This handout follows an antibody Fv, a paired heavy and light variable domain, as its side chains are changed against one bacterial protein.

Target, an HTH deoR-type domain-containing protein from Bacteria: MNTTDRRMEIINILLVRRRTTARELAEEFGVTTRTIRNDIQALSPGYPIYTQQGGAGGIFIGEDYKPYINTLSSDELDTLCEIYRQAEGTHKKILLQILNKYGPDKLEV

Starting binder, heavy chain then light chain: VH: EVQLVESGGDLVKPGGSLKLSCAASRFTFYQHAMSWVRQTPDKRLEWVATIETDDDDKYYPDSVKGRFTISRDNAKNTLYLQMSSLRSEDTAMYYCARERIDYIEYWGQGTSVTVSS VL: DVVMTQTPLSLPVSLGDQASISCRSSQSVVDEDGDNSLHWYLQKPGQSPKVLMYKVSNRFSGVSDRFSGSGSGTDFTLKISRVEAEDLGVYFCSQGVGDPITFGAGTKLELK

This is the structural model for those sequences.
């Protein structure tokens, strides 16, 4: 994966997870932690990314930066919510991430 | 069984240049970050350079920045270190290495560089 | 740069002894996950270094369970329960939370 694609994927990860760490990203992309820190520095002028040190720290994106919110149609939202209510384990977790990324700001499921 | 074999170490005078090579085998070279680490005569280890999975991202400590250039040829499974403006303190055994996350996972055999007037 | 200080610099032993090597960092090596970015390498006589332990206590593939690592923050220990001839050489610690990666000066494990 080239640098541009990796940096775009970091933004996508932050939009879904809201928090990650340099070590998590380094493992997922197969790169060093210094490469991830360089990516974050390069992304910071264009995206509301911030970092915190320590065990509860990490790499974050601004809470109100939700560029894809409210992009589901009513049918898409209803269908995904129905599937989510019946899902378990990993599927339920991923479906919630999809609903949080594209659904209404305060979705109640 | 990762295999890393360095070559190109030599005796050079201060201010000289030298290019080291590292032949990599028994792993998918293009998927891994690669580094050079040196061991000085007093046996201290010092990280020298890292290149990510392609030529886009290269990293150096201040001690060599501007004098050394790391590069790779993924088609030939080869890592390079171009050294210029060599100083006596660059005298060391130079190891080709595969870096993982934040540590040196595999080390080569080493090639010796001596910078002496 | 994070300074890594190893003690002792030389550790004479008899085969079968327990050995203990200390590594201290000038600042915390705890990363964003709460993991300690502290690693150990062994350089046997006439050989290049090889990774022995990563993230304090995880043995690399093929490393004997006679090796164990402990510690957190700035103070770390590598222990060998029963020294064998193949364990002789120089042990290095390293950290990778700071840039650059830095190494200790080494501890030479040698026969009395």
């Amino acid at each position: 994966m080239n640098t541009t694609d990796r940096r775009m994927e970091i933004i996508n990860i932050l939009l879904v997870r809201r928090r990650t760490t340099a070590r998590e990203l380094a493992e997922e992309f197969g790169v060093t932690t210094r490469t991830i820190r360089n990516d974050i520095q390069a992304l910071s002028p264009g995206y509301p990314i911030y970092t915190q040190q320590g065990g509860a720290g990490g790499i974050f994106i601004g809470e109100d930066y939700k560029p894809y919110i409210n992009t589901l149609s009513s049918d898409e939202l209803d269908t995904l919510c129905e599937i989510y209510r019946q899902a378990e384990g990993t599927h339920k977790k991923i479906l919630l991430q999809i609903l949080n990324k594209y659904g209404p700001d305060k979705l109640e499921v | 069984e990762v295999q890393l074999v360095e070559s190109g170490g030599d005796l050079v005078k201060p201010g000289g240049s030298l290019k080291l090579s590292c032949a990599a085998s028994r792993f998918t070279f293009y998927q891994h970050a690669m580094s050079w680490v040196r061991q000085t005569p007093d046996k201290r280890l010092e990280w020298v350079a890292t290149i990510e999975t392609d030529d886009d991202d290269k990293y150096y400590p201040d001690s060599v920045k501007g004098r050394f250039t790391i590069s790779r040829d993924n088609a030939k499974n080869t890592l390079y270190l171009q050294m210029s403006s060599l100083r006596s303190e660059d005298t060391a055994m130079y190891y080709c290495a595969r870096e993982r996350i934040d540590y040196i996972e595999y080390w080569g055999q080493g090639t010796s560089v001596t910078v002496s007037s | 740069d994070v300074v890594m200080t190893q003690t002792p610099l030389s550790l004479p032993v008899s085969l079968g002894d327990q050995a203990s090597i200390s590594c201290r960092s000038s600042q915390s090596v705890v990363d964003e996950d709460g993991d300690n970015s502290l690693h150990w390498y062994l350089q046997k006589p006439g050989q290049s270094p090889k990774v022995l332990m990563y993230k304090v206590s995880n043995r690399f593939s093929g490393v004997s369970d006679r090796f164990s690592g402990s510690g957190s923050g700035t103070d770390f220990t590598l222990k060998i329960s029963r020294v064998e001839a193949e364990d002789l050489g120089v042990y290095f610690c390293s950290q990778g939370v700071g840039d650059p990666i830095t190494f200790g000066a080494g501890t030479k494990l040698e026969l009395k």

Binder residues carry the prefix H: or L: for heavy or light chain; residues without a prefix belong to the target. Antibody numbering runs sequentially along each chain as shown.

The site is rich in positive charge. Arg6, Arg23, Arg34 and Arg37 stand among small polar residues, notably Thr3, Thr21, Thr32, Thr33 and Thr35, while Glu27 and Asp39 add negative charge. A glycine-rich stretch around Gly54 to Gly58 lies along one side. In the starting model, the heavy chain covers Thr32 to Thr35 and the light chain reaches Arg23 and Thr21.

Every structure and every binding effect here is computed from modelled complexes, not measured, so whether any design really binds is unknown. Each step tests mutations on the reference, the best design so far.

Step 1. H:Glu52, in the second heavy-chain loop, packs against Val31 and Thr35 and hydrogen-bonds to Thr32 and Thr35. L:Gly96, in the third light-chain loop, only grazes Thr33 and Arg37. Do H:Glu52Ile and L:Gly96Asp together sacrifice binding strength?

Result: Yes, predicted strength is sacrificed, and the reference stays. The model is too unsure of the new pose to list contacts. Isoleucine's side chain cannot hydrogen-bond to the threonines, a likely part of the loss, though L:Gly96Asp may contribute.

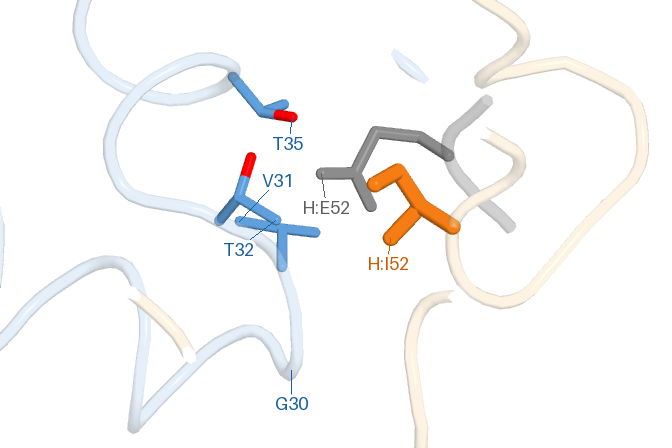
H:Glu52Ile beside target Gly30, Val31, Thr32 and Thr35, with the old side chain gray, the new one orange and the target blue. The close-ups each come from a single predicted structure, whose polar contacts are dashed; the description keeps to bonds found in a majority of the models.

Step 2. L:Asp35, in the first light-chain loop, has slight contact with Arg23, and L:Gly96 is as before. If the L:Asp35Glu, L:Gly96Asn variant were made, would it lose its grip on the target?

Result: No, its predicted grip stays about the same, and the reference is kept. L:Glu35 now packs on Arg23, while L:Asn96 makes only passing contact with Arg34 and Arg37. Elsewhere, H:Arg100 gains a salt bridge to Glu27 but L:Asp33 loses its hydrogen bond to Thr21. These gains and losses may roughly cancel.

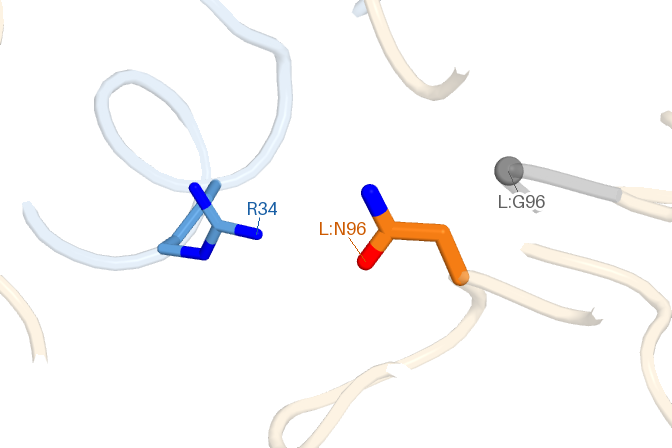
L:Gly96Asn near target Arg34.

Step 3. H:Tyr30 has no steady target contact. H:Glu52 holds Thr32 and Thr35, and L:Glu32 packs on Thr21 and Gly58. Is the combination H:Tyr30Asn, H:Glu52Asp, L:Glu32Ile favourable or unfavourable for binding?

Result: Unfavourable, by prediction; the reference stands. The new contacts cannot be read reliably. Aspartate keeps the charge at H:52 but is shorter, and isoleucine removes the charge at L:32. Either could plausibly hurt, and this step cannot separate them.

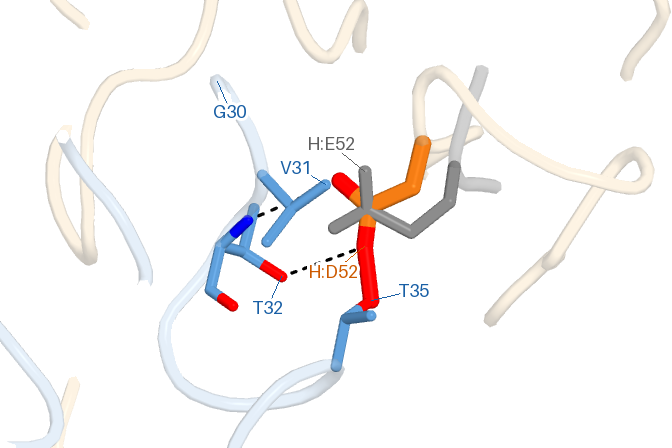
H:Glu52Asp beside target Gly30, Val31, Thr32 and Thr35.

Step 4. H:Asp57 hydrogen-bonds to Thr3 and forms a salt bridge with Arg6; H:Asp102, in the third heavy-chain loop, forms one with Arg23. Do H:Asp57Ser and H:Asp102Ser sacrifice binding strength?

Result: Yes, the model expects weaker binding, so neither mutation is carried forward. The variant's pose is uncertain, but serine is uncharged and cannot form either salt bridge, which probably accounts for some of the loss.

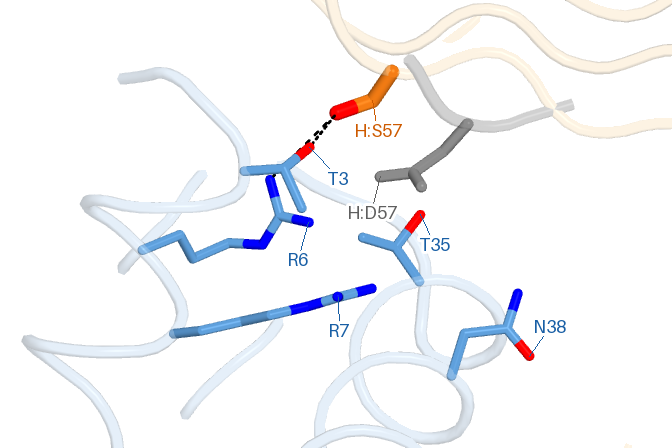
H:Asp57Ser near target Thr3, Arg6, Arg7, Thr35 and Asn38.

Step 5. H:Ile101 packs on Arg23, Ala26 and Glu27, while its backbone hydrogen-bonds to Thr33. If the H:Ile101Gln variant were made, would it lose its grip?

Result: No, its grip is predicted to tighten, and H:Gln101 joins the reference. The backbone bonds to Thr33 remain, and the side chain now hydrogen-bonds to Arg23 and Glu27. A polar side chain probably suits these charged neighbours better than a greasy one.

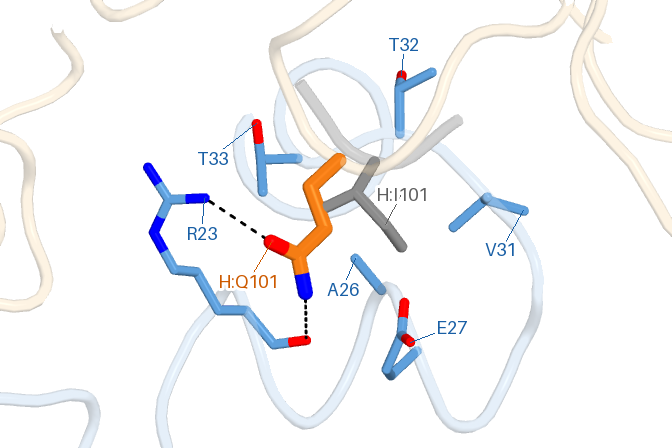
H:Ile101Gln among target Arg23, Ala26, Glu27, Val31, Thr32 and Thr33.

Step 6. H:Gln101 now hydrogen-bonds to Arg23 and Glu27 and packs on Arg23 and Thr33. Is H:Gln101Asp favourable or unfavourable for binding?

Result: Unfavourable, the prediction says, and H:Gln101 stays. No dependable contacts emerge for the aspartate. It is shorter than glutamine and brings negative charge close to Glu27, a likely source of repulsion.

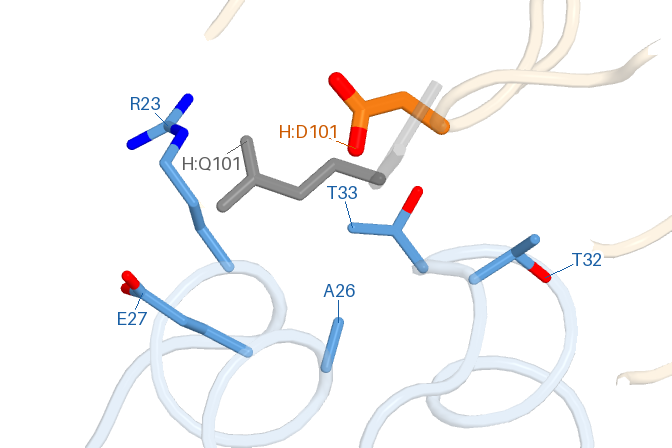
H:Gln101Asp among target Arg23, Ala26, Glu27, Thr32 and Thr33.

Step 7. H:Glu99 packs on Thr32. L:Asp33 packs on Thr21 and Ala22, and its side chain hydrogen-bonds to the backbone of Ala22 and Arg23. Do H:Glu99Tyr and L:Asp33Lys sacrifice binding strength?

Result: Yes, and heavily, according to the model; the reference is unchanged. The variant's contacts are too uncertain to describe. Lysine puts positive charge near Arg23, which probably repels it, but the share due to H:Glu99Tyr is unknown.

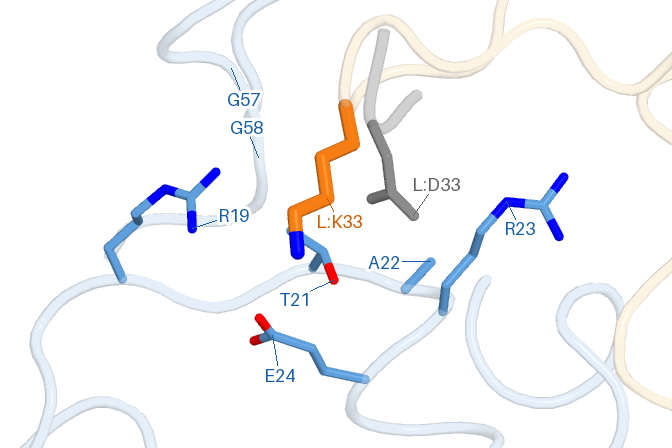
L:Asp33Lys, laid onto the earlier design's pose, near target Arg19, Thr21, Ala22, Arg23, Glu24, Gly57 and Gly58.

Step 8. H:Asp57 keeps its salt bridge with Arg6. Nearby, H:Tyr59 packs on Arg34 and hydrogen-bonds to Thr35 and Asn38. If the H:Asp57Ser, H:Tyr59Glu variant were made, would it lose its grip?

Result: Yes, its grip is expected to loosen, and both original residues stay. The model does not settle on trustworthy contacts. The pair removes a charge facing Arg6 and an aromatic ring from Arg34; either loss could matter.

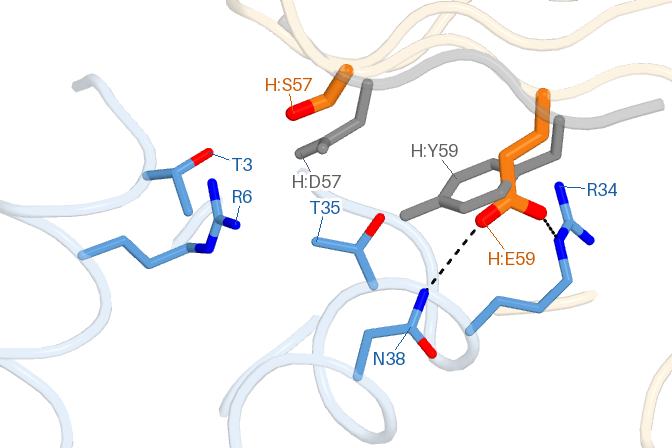
H:Tyr59Glu and H:Asp57Ser near target Thr3, Arg6, Arg34, Thr35 and Asn38.

Step 9. H:Asp54 just reaches Met1, and L:Asp35 now forms a salt bridge with Arg23. Is the pair H:Asp54Ser, L:Asp35Glu favourable or unfavourable for binding?

Result: Favourable, as predicted, and both mutations enter the reference. Yet H:Ser54 still only brushes Met1, L:Glu35 packs on Arg23 without the listed salt bridge, and L:Asp99 loses its salt bridge to Arg34. The contacts do not explain the gain.

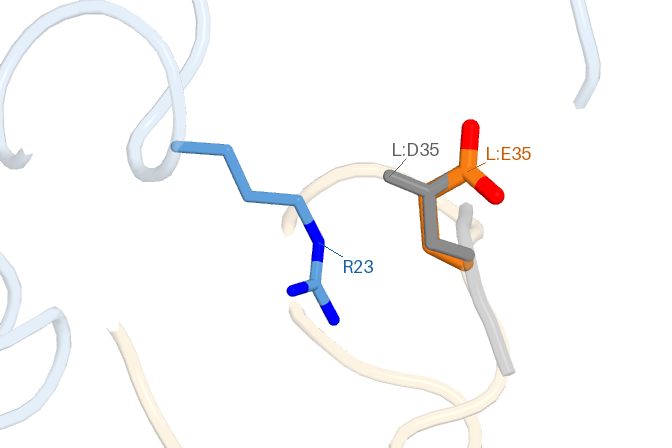
L:Asp35Glu beside target Arg23.

Step 10. H:Glu52 still holds Thr32 and Thr35. L:Glu32 packs on Ala22 and forms a salt bridge with Arg37, while L:Glu35 packs on Arg23. Do H:Glu52His, L:Glu32Asp and L:Glu35Gln sacrifice binding strength?

Result: Yes, predicted strength drops, and none is adopted. H:His52 keeps Thr35 but loses Thr32. L:Asp32 hydrogen-bonds to the backbone of Ala22 and, through its own backbone, to Gly58; L:Gln35 makes little contact with Arg23. H:Trp47 and H:Tyr59 also stop packing on Arg34. The lost bonds at H:52 may contribute, but the three mutations are not separated.

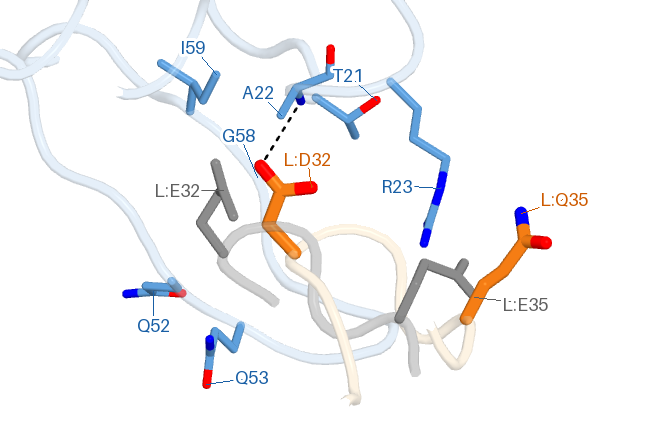
L:Glu32Asp and L:Glu35Gln near target Thr21, Ala22, Arg23, Gln52, Gln53, Gly58 and Ile59.

Step 11. H:Asp57 contacts Thr3 and Arg6, H:Arg100 forms a salt bridge with Glu27, and L:Asp33 hydrogen-bonds to the backbone of Ala22 and Arg23. If the H:Asp57Ser, H:Arg100Tyr, L:Asp33Met variant were made, would it lose its grip?

Result: Yes, the model predicts a looser grip, and the reference holds. H:Tyr100 hydrogen-bonds to Glu27, but H:Ser57 and L:Met33 make only faint contact with Thr3 and Thr21. Neighbouring H:Asp55 picks up Thr3 and Arg6. Methionine's inability to replace the aspartate's hydrogen bonds is one plausible cause.

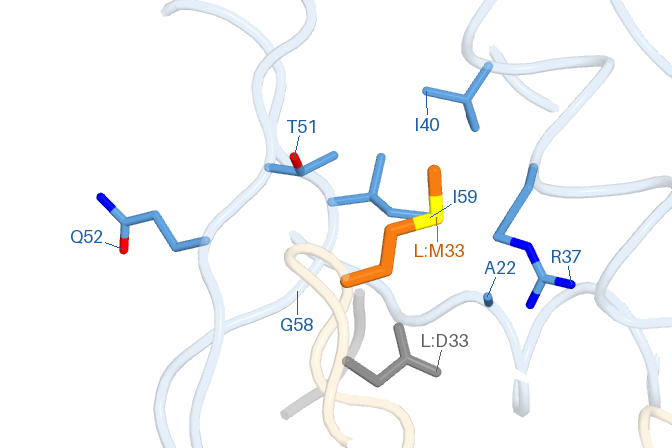
L:Asp33Met near target Ala22, Arg37, Ile40, Thr51, Gln52, Gly58 and Ile59.

Step 12. H:Arg100 pairs with Glu27, L:Asp31 with Arg23, and L:Glu32 with Arg37. Is the combination H:Arg100Tyr, L:Asp31Thr, L:Glu32Asp favourable or unfavourable for binding?

Result: Favourable, by a large predicted margin, and all three mutations are carried forward. H:Tyr100 packs on and hydrogen-bonds to Glu27. The backbone of L:Thr31 bonds to Gly54; L:Asp32 bonds through its side chain to Ala22 and through its backbone to Gln53 and Gly58. This closer fit along the glycine-rich stretch may help, but no single mutation can claim the gain.

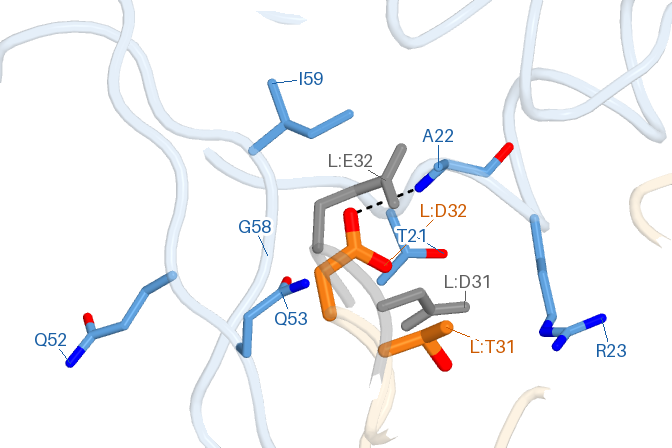
L:Glu32Asp and L:Asp31Thr near target Thr21, Ala22, Arg23, Gln52, Gln53, Gly58 and Ile59.

Step 13. H:His32 has no steady target contact, while H:Glu52 packs on Val31 and Thr35 and bonds to Thr32 and Thr35. Do H:His32Tyr and H:Glu52Asp sacrifice binding strength?

Result: Yes, the prediction is weaker binding, and the reference remains. H:Asp52 keeps its hydrogen bonds but no longer packs on Thr35, perhaps because it is shorter. H:Tyr100 also loses Glu27. Which mutation is responsible stays open.

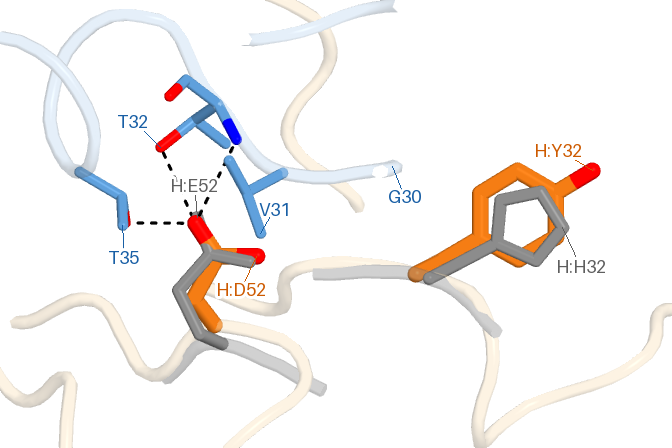
H:Glu52Asp and H:His32Tyr, with target Gly30, Val31, Thr32 and Thr35.

Step 14. H:Glu52 is tested again, with H:Asp55, which has no steady contact, and L:Ile101, which lightly touches Arg34. If the H:Glu52Asp, H:Asp55Glu, L:Ile101Leu variant were made, would it lose its grip?

Result: No, its predicted grip is about the same, and the reference does not change. H:Asp52 again keeps its hydrogen bonds while losing Thr35 packing; the other two positions behave as before. New contacts from H:Ser54 to Thr3 and L:Asp32 to Gln53 may compensate.

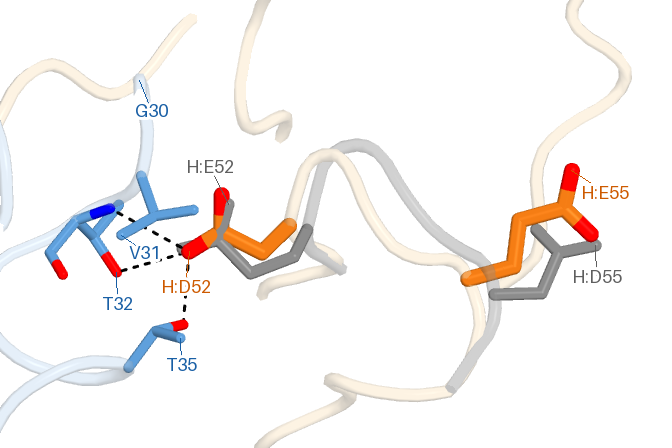
H:Glu52Asp and H:Asp55Glu, with target Gly30, Val31, Thr32 and Thr35.

Step 15. L:Asp32 packs on Thr21 and Gly58, and hydrogen-bonds to Ala22, Gln53 and Gly58. Is L:Asp32Ile, made alone, favourable or unfavourable for binding?

Result: Unfavourable, and strongly so in the prediction; L:Asp32 stays. Isoleucine packs on Ala22, Arg37, Thr51 and Ile59, but the hydrogen bonds disappear, as does the one from L:Thr31 to Gly54. Greasy contact probably cannot repay the lost polar ones.

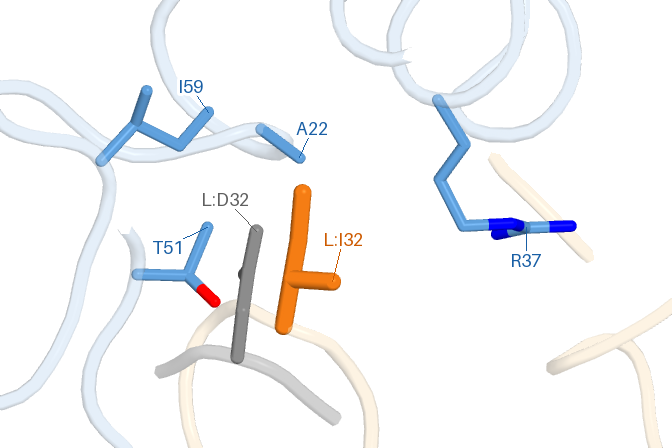
L:Asp32Ile near target Ala22, Arg37, Thr51 and Ile59, with the old binder laid onto the new pose.

Step 16. H:Asp56 lightly touches Asn2 and Thr3. Does H:Asp56Gly sacrifice binding strength?

Result: No, predicted strength is roughly preserved, and the reference is kept. Glycine makes no steady contact, and L:Asp33 stops packing on Arg23. The original touch at H:56 is slight, so there is probably little to lose.

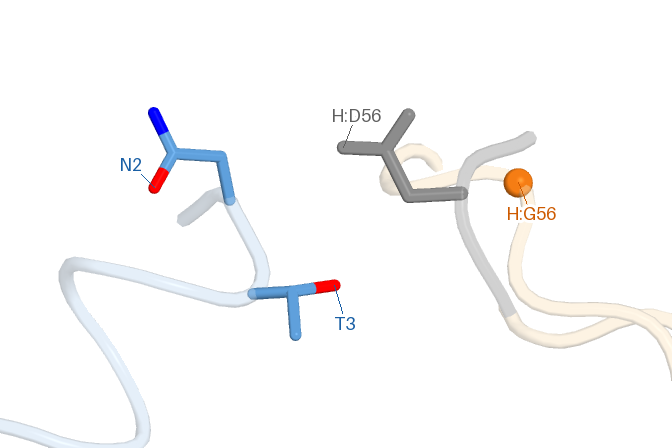
H:Asp56Gly near target Asn2 and Thr3.

Step 17. H:Tyr30, in the first heavy-chain loop, has no steady contact with the target. If the H:Tyr30Asp variant were made, would it lose its grip?

Result: No, its grip is predicted to stay about the same, and H:Tyr30 remains. The aspartate finds no steady contact either, which fits a position away from the interface.

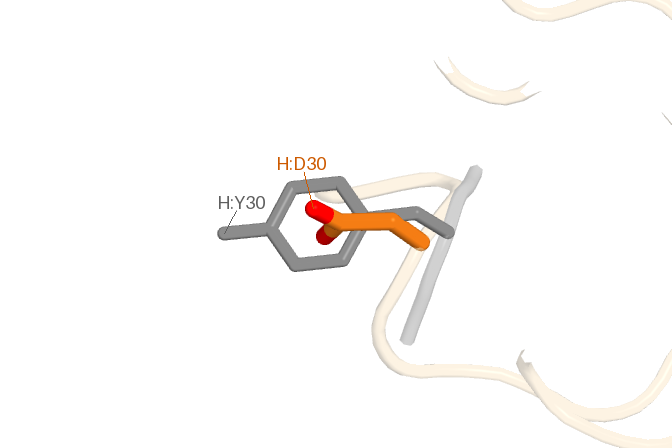
H:Tyr30Asp, with no target residue close enough to be drawn.

The overall best is the design from step 12, predicted to bind far better than the start. It carries H:Asp54Ser, H:Arg100Tyr, H:Ile101Gln, L:Asp31Thr, L:Glu32Asp and L:Asp35Glu.

Best design, heavy chain then light chain: VH: EVQLVESGGDLVKPGGSLKLSCAASRFTFYQHAMSWVRQTPDKRLEWVATIETSDDDKYYPDSVKGRFTISRDNAKNTLYLQMSSLRSEDTAMYYCAREYQDYIEYWGQGTSVTVSS VL: DVVMTQTPLSLPVSLGDQASISCRSSQSVVTDDGENSLHWYLQKPGQSPKVLMYKVSNRFSGVSDRFSGSGSGTDFTLKISRVEAEDLGVYFCSQGVGDPITFGAGTKLELK

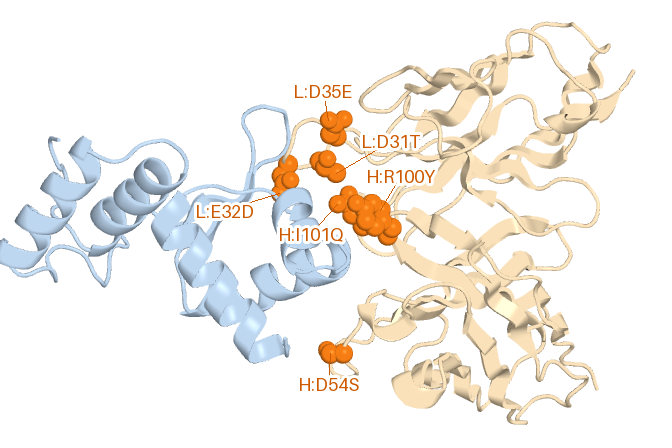
The whole final complex, with the target pale blue, the binder pale orange and the side chains that differ from the start as orange spheres.

What does this target want from a binder? The predictions favor negative charge facing its arginines: H:Asp57 toward Arg6, H:Asp102 and L:Asp33 toward Arg23, and H:Glu99 toward Arg34. Replacements at these positions appear only in losing combinations, so their individual costs are unproven.

At H:52, glutamate serves Thr32 and Thr35 well. Isoleucine and histidine fall in losing combinations, while aspartate loses in two and holds even in one. H:Tyr59 offers an aromatic ring to Arg34 and polar contact to Thr35.

H:101 gives the clearest heavy-chain lesson, since its mutations are tested alone: long, polar glutamine is favored over both isoleucine and aspartate between Arg23 and Glu27. Next to it, H:Tyr100 suits Glu27 in the best design, though it also appears in a losing combination.

On the light chain, L:32 favors a small acidic residue that can hydrogen-bond along Ala22 to Gly58; isoleucine alone is strongly disfavored there. L:Thr31 and L:Glu35 arrive in winning combinations, so their own shares are unknown.

Avoid greasy side chains where hydrogen bonds are available, and be wary of positive charge near Arg23. H:30 and H:56 look tolerant of the single mutations tried, and offer little to gain.